The surface this binder covers runs from a strand of the target through a loop and into a helix. It is rich in acidic side chains, with a few hydrophobic and aromatic ones among them. The target is the small ribosomal subunit protein uS9 from the Parcubacteria group, possibly just one domain of it, and the binder is an antibody Fv with heavy and light chains.

Target sequence: MQQKSKEETYYKGLGRRKEATARVRLFEDDGSSHTFIINDEHTLEEYFPTEFFQTVAREALELEDLPLETNFTVSVHLSGSGFAGQAEAMRLGIARALVEFDKEYRKPLKQVGYLRRDPRAKERKKPGKKKARKSSQWSKR

Starting design: VH: QVQLKQSGPGLVQPSQSLSITCTVSGFSRGYSLDHWVRQSPGKGLEWLGVIRESGSTSYNTPFTSRLSINKDNSKSQVFFKMNSLQSNDTAIYYCARIIILPHGREHYWGQGTLVTVSA VL: DILLTQSPVILSVSPGERVSFSCRASQSVNSFLHWYQQRTNGSPRLLIKYASTLVSGIPSRFSGSGSGTDFTLSINSVESEDIADYYCQQSFGSLKTFGAGTKLELK

Folding the sequences together gives this model.
């Protein structure tokens, strides 16, 4: 009998959006497509009430510029209020777990905005008005 | 097809432990969950707990101190153990497997094990 | 814990009649409410998942509706094989709970 064990390797990521939290674990598998396990018992389509939220939740796995060559069992523990926040938290958590799986995913995921849900990102878009942030940004990079 | 067969004693003395083995046969690919539910005249259907594909468990609050669910994937067996049984634990005990697939789910139930706790 | 209250306790109907089963939750469970059938000496059988989704292989005479706290299971034309107990069950929280059931009987 061949079954997964609790000692299998996984890649994890934490996503937060508003009051929602998504704790993601990615397990590589040889299935024909990704399997989503939400809160240990729901599929993606069972948990999220609209196709819009379902699409947002899985967007990080569907990059056109760097398609995945493997499939995952995607385990997600969602908490907090609001399906919209949960879907966005899940997207961020999956994106972070993908970067743990393969660092080459960092740049494409960052370019589409799936790695960063920092509210302060809007303030950094206007560097001509900032003085201290331009200095610290340069010194860290 | 996936089938669940339950074994274990039907009569248990007070303060003793109950052990039920759920043996899963048949081929299945997917993420599996093994739930345990009991049914009694006094409380109807009660969810007891679950063991996941990974081996992690969750137990219903009243049972956390006396319930243990384990599995052996190489033998396709799930083990249910509950300690310190009393007469109000008399019930039919079921194992149930849920298999989650990319585009759906499958549900399978064992035949049930009647457990009587003697007075 | 989320309490599920089913009513009535017993439904007596003639073959071919429409029947409805009620389940009320003590707090919102969104649509995470499921319906089971259990025939005498049988294991529970899932009929409706997530309030309104008919499970594959279940006859189309069964339907479910509702969200939040009030849910209904309906059989639009009762058949003799539908004699059973019917239970609602919620999966909104980590702790699952069942209703006490409604018994369907003929005549």
């Amino acid at each position: 009998m061949q079954q997964k064990s609790k000692e299998e390797t996984y890649y994890k990521g934490l996503g937060r959006r508003k009051e929602a939290t998504a704790r993601v674990r990615l397990f590589e598998d040889d299935g024909s497509s990704h399997t989503f396990i939400i809160n240990d018992e729901h599929t993606l389509e069972e948990y999220f009430p609209t196709e819009f939220f379902q699409t947002v939740a899985r967007e990080a796995l569907e990059l056109e510029d760097l398609p995945l060559e493997t499939n995952f069992t995607v385990s997600v523990h969602l908490s907090g209020s609001g399906f919209a926040g949960q879907a966005e938290a899940m997207r961020l958590g999956i994106a972070r777990a993908l970067v743990e799986f393969d660092k080459e995913y960092r740049k494409p995921l960052k370019q589409v905005g799936y790695l960063r849900r920092d509210p302060r990102a809007k303030e950094r878009k206007k560097p001509g008005k900032k003085k201290a942030r331009k200095s610290s940004q340069w010194s860290k990079r | 097809q996936v089938q669940l067969k339950q074994s274990g004693p039907g009569l248990v003395q007070p303060s003793q432990s109950l052990s039920i083995t759920c043996t899963v046969s048949g081929f299945s690919r997917g993420y599996s969950l093994d739930h345990w539910v009991r049914q009694s005249p006094g409380k109807g259907l009660e969810w007891l707990g679950v063991i996941r594909e990974s081996g992690s468990t969750s137990y219903n609050t009243p049972f956390t101190s006396r319930l243990s669910i384990n599995k052996d994937n190489s033998k396709s067996q799930v083990f249910f153990k509950m300690n310190s049984l009393q007469s109000n634990d008399t019930a039919i005990y079921y194992c149930a497997r849920i298999i989650i697939l990319p585009h759906g789910r499958e549900h399978y139930w064992g035949q049930g094990t009647l457990v009587t706790v003697s007075a | 814990d989320i309490l599920l209250t089913q009513s009535p306790v017993i439904l007596s109907v003639s073959p071919g009649e429409r029947v409805s089963f009620s389940c009320r939750a003590s707090q919102s469970v969104n649509s995470f409410l499921h319906w089971y059938q259990q025939r005498t000496n049988g294991s529970p059988r899932l009929l409706i998942k997530y309030a309104s989704t008919l499970v594959s292989g279940i006859p189309s005479r069964f339907s479910g509706s509702g969200s939040g706290t009030d849910f209904t299971l309906s059989i639009n034309s009762v058949e003799s094989e539908d004699i059973a107990d019917y239970y609602c069950q919620q999966s909104f929280g980590s702790l699952k709970t069942f209703g006490a059931g409604t018994k369907l009987e003929l005549k």

Every structure and outcome here comes from computational prediction, and none has been measured. Numbering is sequential along each chain, without an antibody scheme. Binder residues are always marked heavy or light, and unmarked residues belong to the target.

At the start, heavy Tyr31 and heavy Ile100 rest on Ile37 in the strand. In the loop, Asp40 forms a salt bridge with heavy Arg52, while Glu41 pairs with light Lys96 and lies against heavy Leu33 and heavy Ile100. In the helix, Glu46 pairs with heavy Arg105 and light Lys49, and Tyr47 meets light Phe32. Light Tyr50 packs against and hydrogen-bonds to both His42 and Glu46. This is our first working design, the best so far, against which a mutant is judged.

Provided heavy L33V/R105S is present, the binder's hold on the target is predicted to loosen. The shorter heavy Val33 sits against Asp40 instead of Glu41. In CDR-H3, heavy Ser105 hydrogen-bonds to Glu46 but gives up the arginine's salt bridge there and its bond to the Glu41 backbone. The pose shifts, gaining contacts with Lys4, Ser5 and Phe27 while losing those with Asp30 and His34. Either substitution could be responsible, and neither is kept.

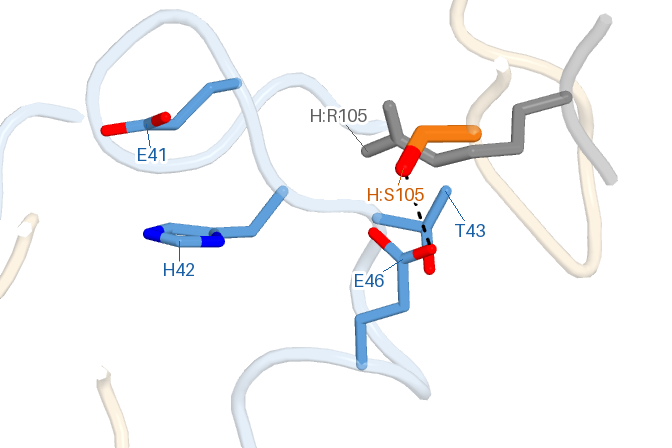
Heavy R105S is shown near Glu41, His42 and Glu46, with the old side chain gray, the new one orange and target residues blue. Throughout, dashed lines are the polar contacts of just the one model drawn; the discussion ignores those that don't recur across predictions.

Heavy R52Y/R105S leaves the Fv a far stronger binder in the prediction. Heavy Tyr52, in CDR-H2, still lies against Asp40 but without a salt bridge, and heavy Ser105 again hydrogen-bonds to Glu46. Nearby, heavy Tyr31 now packs against Asp40 and bonds to its backbone. Notice that two salt bridges have gone: exposed ion pairs compete with water, and a ring may cover this loop better than a flexible arginine. The two mutants with heavy R105S point toward heavy R52Y as the helpful change, though it is never tested alone. Both substitutions enter the working design.

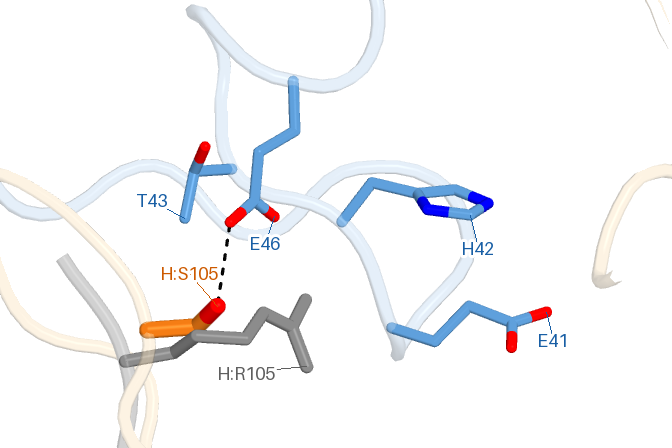
Heavy R105S is shown with Glu41, His42, Thr43 and Glu46.

Once heavy H103P/S105G with light F32Y/Y50L is considered, binding is expected to fall far below that of the working design. No reliable pose emerges, so we can reason only from the old contacts. Heavy Gly105 and light Leu50 lack the hydroxyls that bonded to Glu46, light Tyr32 alters the ring facing Tyr47, and heavy Pro103 constrains CDR-H3 near Ser33. Any of these might contribute.

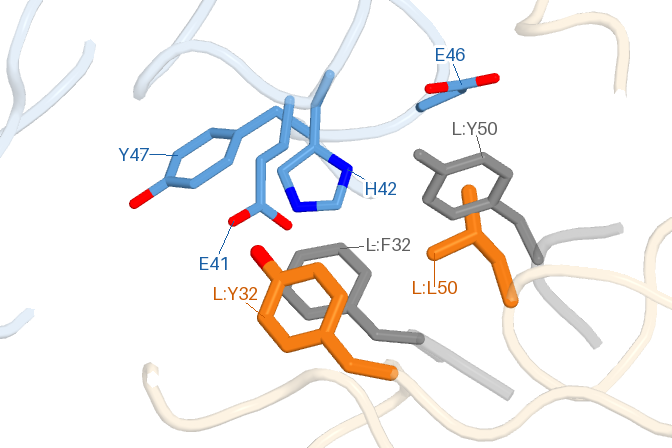
Light F32Y/Y50L is shown with Glu41, His42, Glu46 and Tyr47.

If the binder is edited by heavy L33G/Y52K/I100Y/S105I, it is predicted to bind much less strongly. Again the complex cannot be placed with confidence. The substitutions remove the leucine against Glu41 and the ring against Asp40, enlarge the side chain over Ile37, Glu41 and His42, and take a hydrogen-bond donor from Glu46. That plausibly disturbs too much of the interface at once.

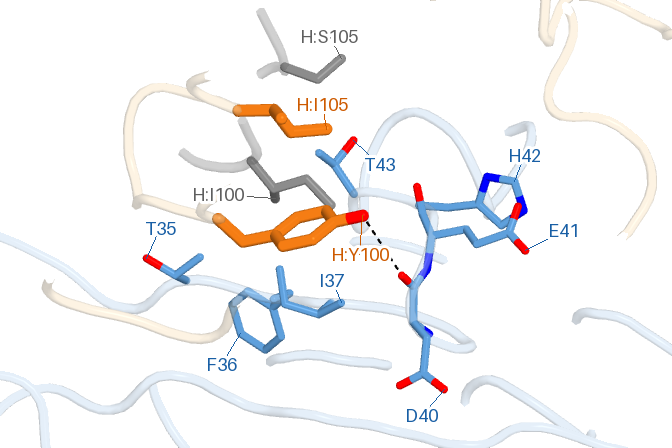
Heavy I100Y/S105I is shown with Ile37, Asp40, Glu41 and His42.

Checked in silico, heavy E53Y/I98T/G104N with light S52T looks like an upgrade. Heavy Asn104 only brushes Thr43 and Glu46, as the glycine did, and the other three positions have no lasting target contact before or after. The new interaction comes from a neighbor, heavy His103, which hydrogen-bonds to Glu45. Perhaps CDR-H3 settles differently, but no single substitution can take the credit. All four are carried into the working design.

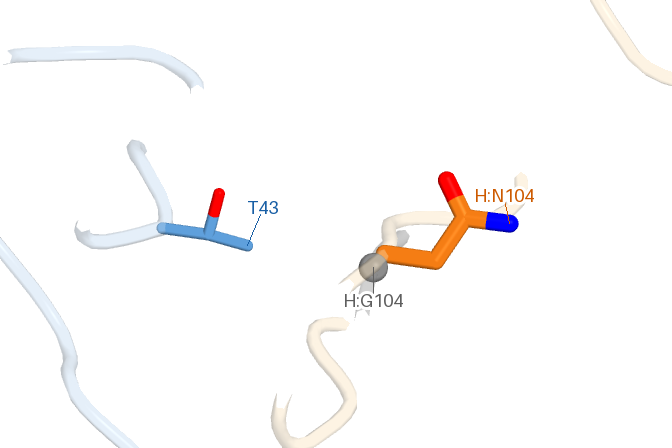
Heavy G104N is shown beside Thr43.

The mutant heavy S28P/L33V with light N30Y/S91T is likely to bind about as well as the working design. Heavy Val33 only grazes Asp40 and Glu41, light Tyr30 packs against Phe83 as the asparagine did, light Thr91 skims Glu41 and His42, and heavy Pro28 stays clear. The pose shifts, bringing heavy Tyr31 onto Thr35 and Thr73, which may offset the lost leucine packing. The working design is unchanged.

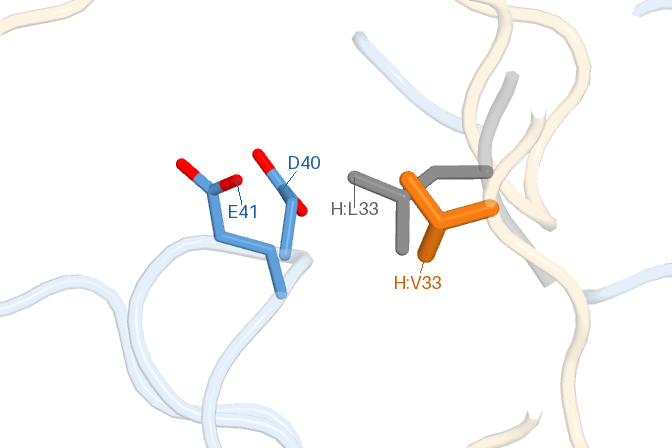
Heavy L33V is shown with Asp40 and Glu41.

Provided heavy Y31T and light Y50N are present, the modelled hold on the target loosens sharply. Heavy Thr31, in CDR-H1, keeps Ile37 but no longer reaches Asp40. Light Asn50, in CDR-L2, still touches Glu46 but loses both hydrogen bonds and the packing against His42. The pose moves, and light Asn30 leaves Phe83. Each tyrosine spanned two target residues, which these smaller side chains seem unable to do.

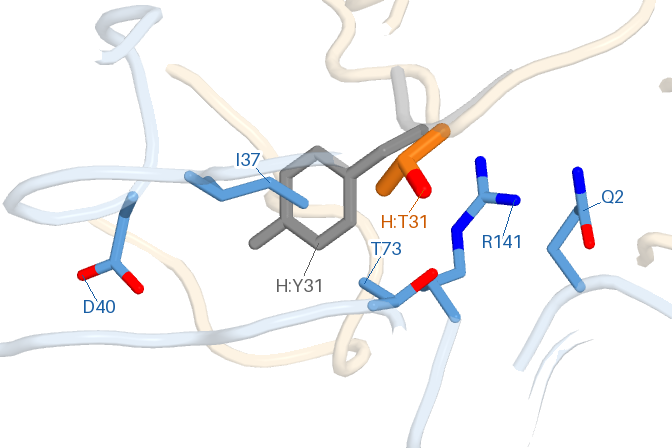
Heavy Y31T is shown with Ile37, Asp40 and Thr73.

Heavy S54D with light Y50T leaves a weaker predicted binder. Light Thr50 retains only packing against Glu46, and the Phe83 contact goes again. Threonine has a hydroxyl, but presumably holds it too near the backbone to replace the tyrosine's. Heavy position 54 makes no consistent contact either way, though added negative charge may be unwelcome near this acidic surface.

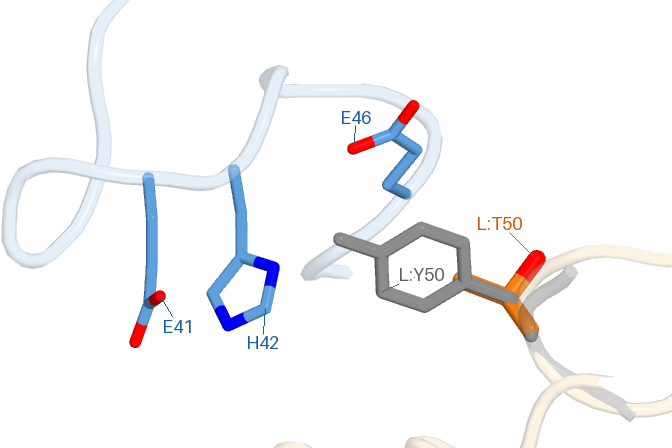
Light Y50T is shown with Glu41, His42 and Glu46.

With heavy G30H and light Y50H, binding is expected to decrease relative to the working design. Light His50 is aromatic and able to hydrogen-bond, yet it too merely rests against Glu46, so a ring alone does not reproduce the tyrosine's contacts. Heavy His30 stays off the target, although replacing a glycine could affect the shape of CDR-H1.

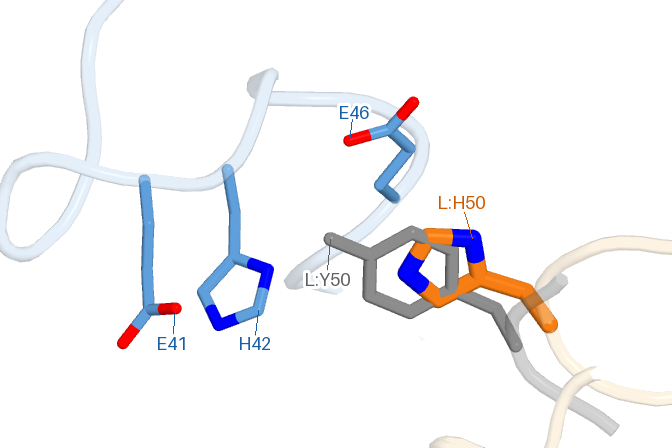
Light Y50H is shown with Glu41, His42 and Glu46.

If the binder receives heavy T98I/H103K/S105T and light T52S, it is predicted to bind far less strongly. Two substitutions restore starting residues that had no stable contact. The others replace the hydrogen-bond partners of Glu45 and Glu46, and no trustworthy pose results. Lysine beside a glutamate and threonine for serine both look reasonable on paper, so the loss may reflect a CDR-H3 that is sensitive to side-chain shape.

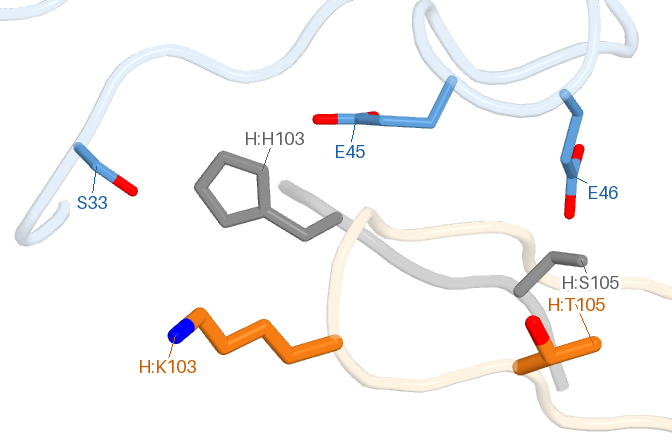
Heavy H103K/S105T is shown with Ser33, Glu45 and Glu46, with the mutant laid onto the earlier design's pose.

In silico, light Y50Q/S91G looks like a wash. Light Gln50 keeps only packing against Glu46, light Gly91 loses a faint touch on His42, and light Asn30 leaves Phe83. The contacts do not explain why this costs nothing when similar losses accompanied weaker mutants. It warns us against calling light Tyr50 indispensable, though the working design keeps it.

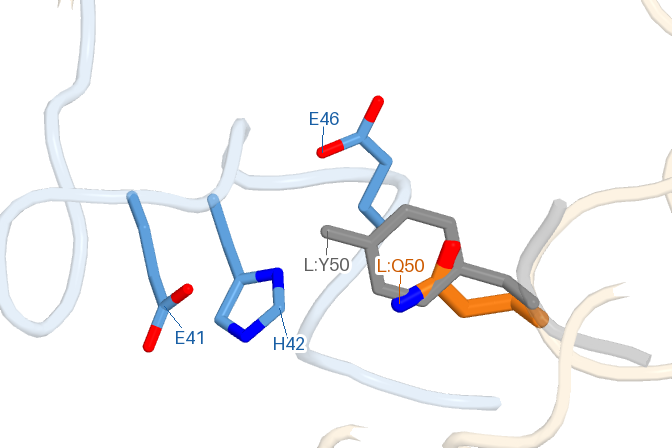
Light Y50Q is shown with Glu41, His42 and Glu46.

The mutant heavy I100K with light Y50N is likely to bind far less avidly than the working design. It has no dependable pose. Heavy Ile100 had packed against Ile37 and Glu41, and although lysine might seem to suit the glutamate, it probably makes a poor partner for Ile37. The light-chain tyrosine's bonds to His42 and Glu46 are also at stake, so the blame cannot be divided.

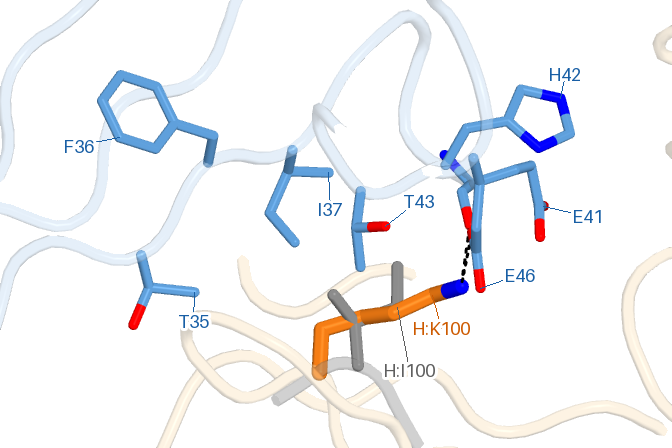
Heavy I100K is shown with Ile37, Glu41, His42 and Glu46.

Provided heavy Y31L/S54T and light K49Y/S91N are present, the predicted hold loosens greatly. Heavy Leu31 keeps Ile37 but trades Asp40 for Thr73. Light Tyr49, a framework residue, hardly reaches Glu46, where the lysine made a salt bridge. Heavy Thr54 grazes Ser5, and light Asn91 grazes Glu41 and His42. Heavy Tyr53 gains Ile37, but heavy Ile100 loses both its partners and light Asn30 loses Phe83, suggesting that the damage spreads beyond the substituted sites.

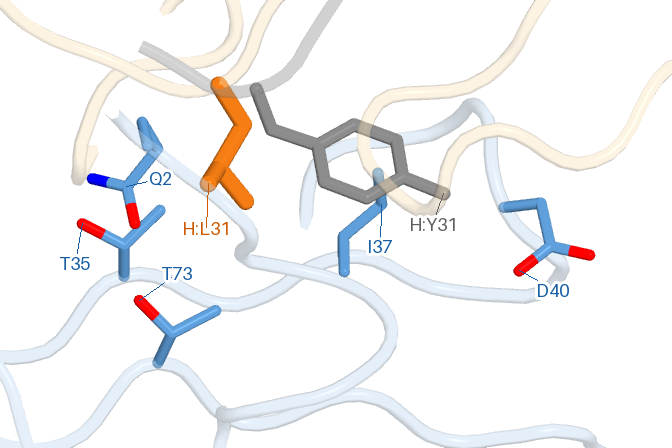
Heavy Y31L is shown with Thr35, Ile37, Asp40 and Thr73.

Heavy N104M/S105R with light Y50Q/K96D leaves a much weaker binder in the model. No convincing pose is found. Light Asp96 puts a negative charge where lysine paired with Glu41, making repulsion a reasonable suspect. The other three substitutions all border Glu46, including a return to arginine in place of the hydrogen-bonding heavy Ser105. Light Y50Q was tolerated earlier, so it is unlikely to be the whole cause.

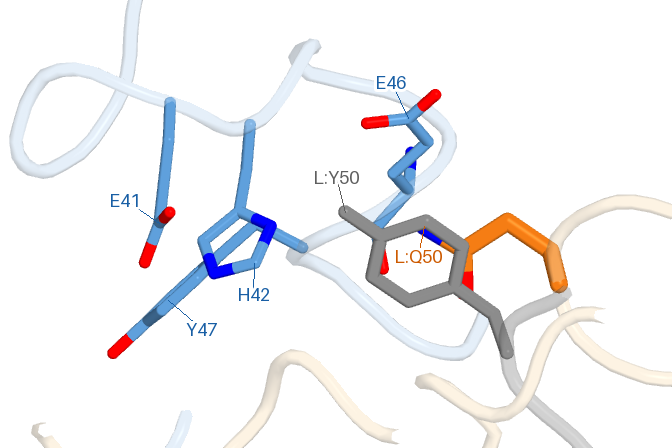
Light Y50Q is shown with Glu41, His42, Glu46 and Tyr47.

Once heavy Y53D with light K96S is considered, binding is expected to drop below that of the working design. Heavy position 53 has no persistent contact with either side chain. Light Ser96, in CDR-L3, loses the salt bridge to Glu41 and offers nothing in its place. That is the likelier explanation, although the added aspartate may also matter.

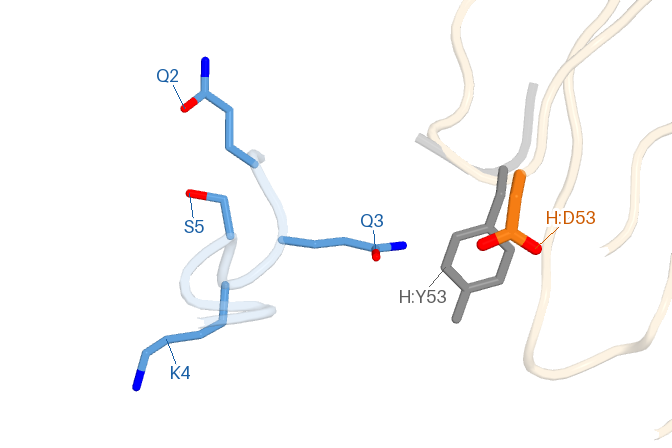
Heavy Y53D is shown with Gln2, Gln3, Lys4 and Ser5.

The best design overall therefore carries heavy R52Y/E53Y/I98T/G104N/R105S and light S52T. Its interface is confidently modelled, and it is predicted to bind far better than the starting design.

Final design: VH: QVQLKQSGPGLVQPSQSLSITCTVSGFSRGYSLDHWVRQSPGKGLEWLGVIYYSGSTSYNTPFTSRLSINKDNSKSQVFFKMNSLQSNDTAIYYCARTIILPHNSEHYWGQGTLVTVSA VL: DILLTQSPVILSVSPGERVSFSCRASQSVNSFLHWYQQRTNGSPRLLIKYATTLVSGIPSRFSGSGSGTDFTLSINSVESEDIADYYCQQSFGSLKTFGAGTKLELK

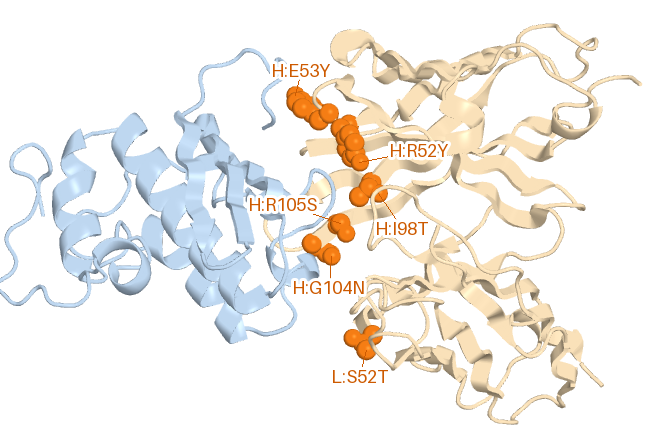
The whole final complex is shown with the target pale blue, the binder pale orange and the side chains that differ from the start as orange spheres.

For this target, the predictions favor close packing over Ile37, Asp40 and Glu41, supplied by heavy Tyr31, heavy Tyr52, heavy Ile100 and, less critically, heavy Leu33. They favor lysines at light 96 and light 49 to pair with Glu41 and Glu46, and hydrogen bonds from heavy His103 and heavy Ser105 to Glu45 and Glu46. Light Phe32 covers His42 and Tyr47, and light Asn30 reaches Phe83. Tyrosine is the best-supported choice at light 50, where it bridges His42 and Glu46, although glutamine holds level alongside light S91G.

The predictions, all drawn from combined substitutions, argue against shrinking heavy Tyr31, putting a charged or bulky residue at heavy 100, removing either lysine, or adding acids near this surface. Nor do they reward positive charge everywhere, since the largest gain comes when two arginines give way to a tyrosine and a serine.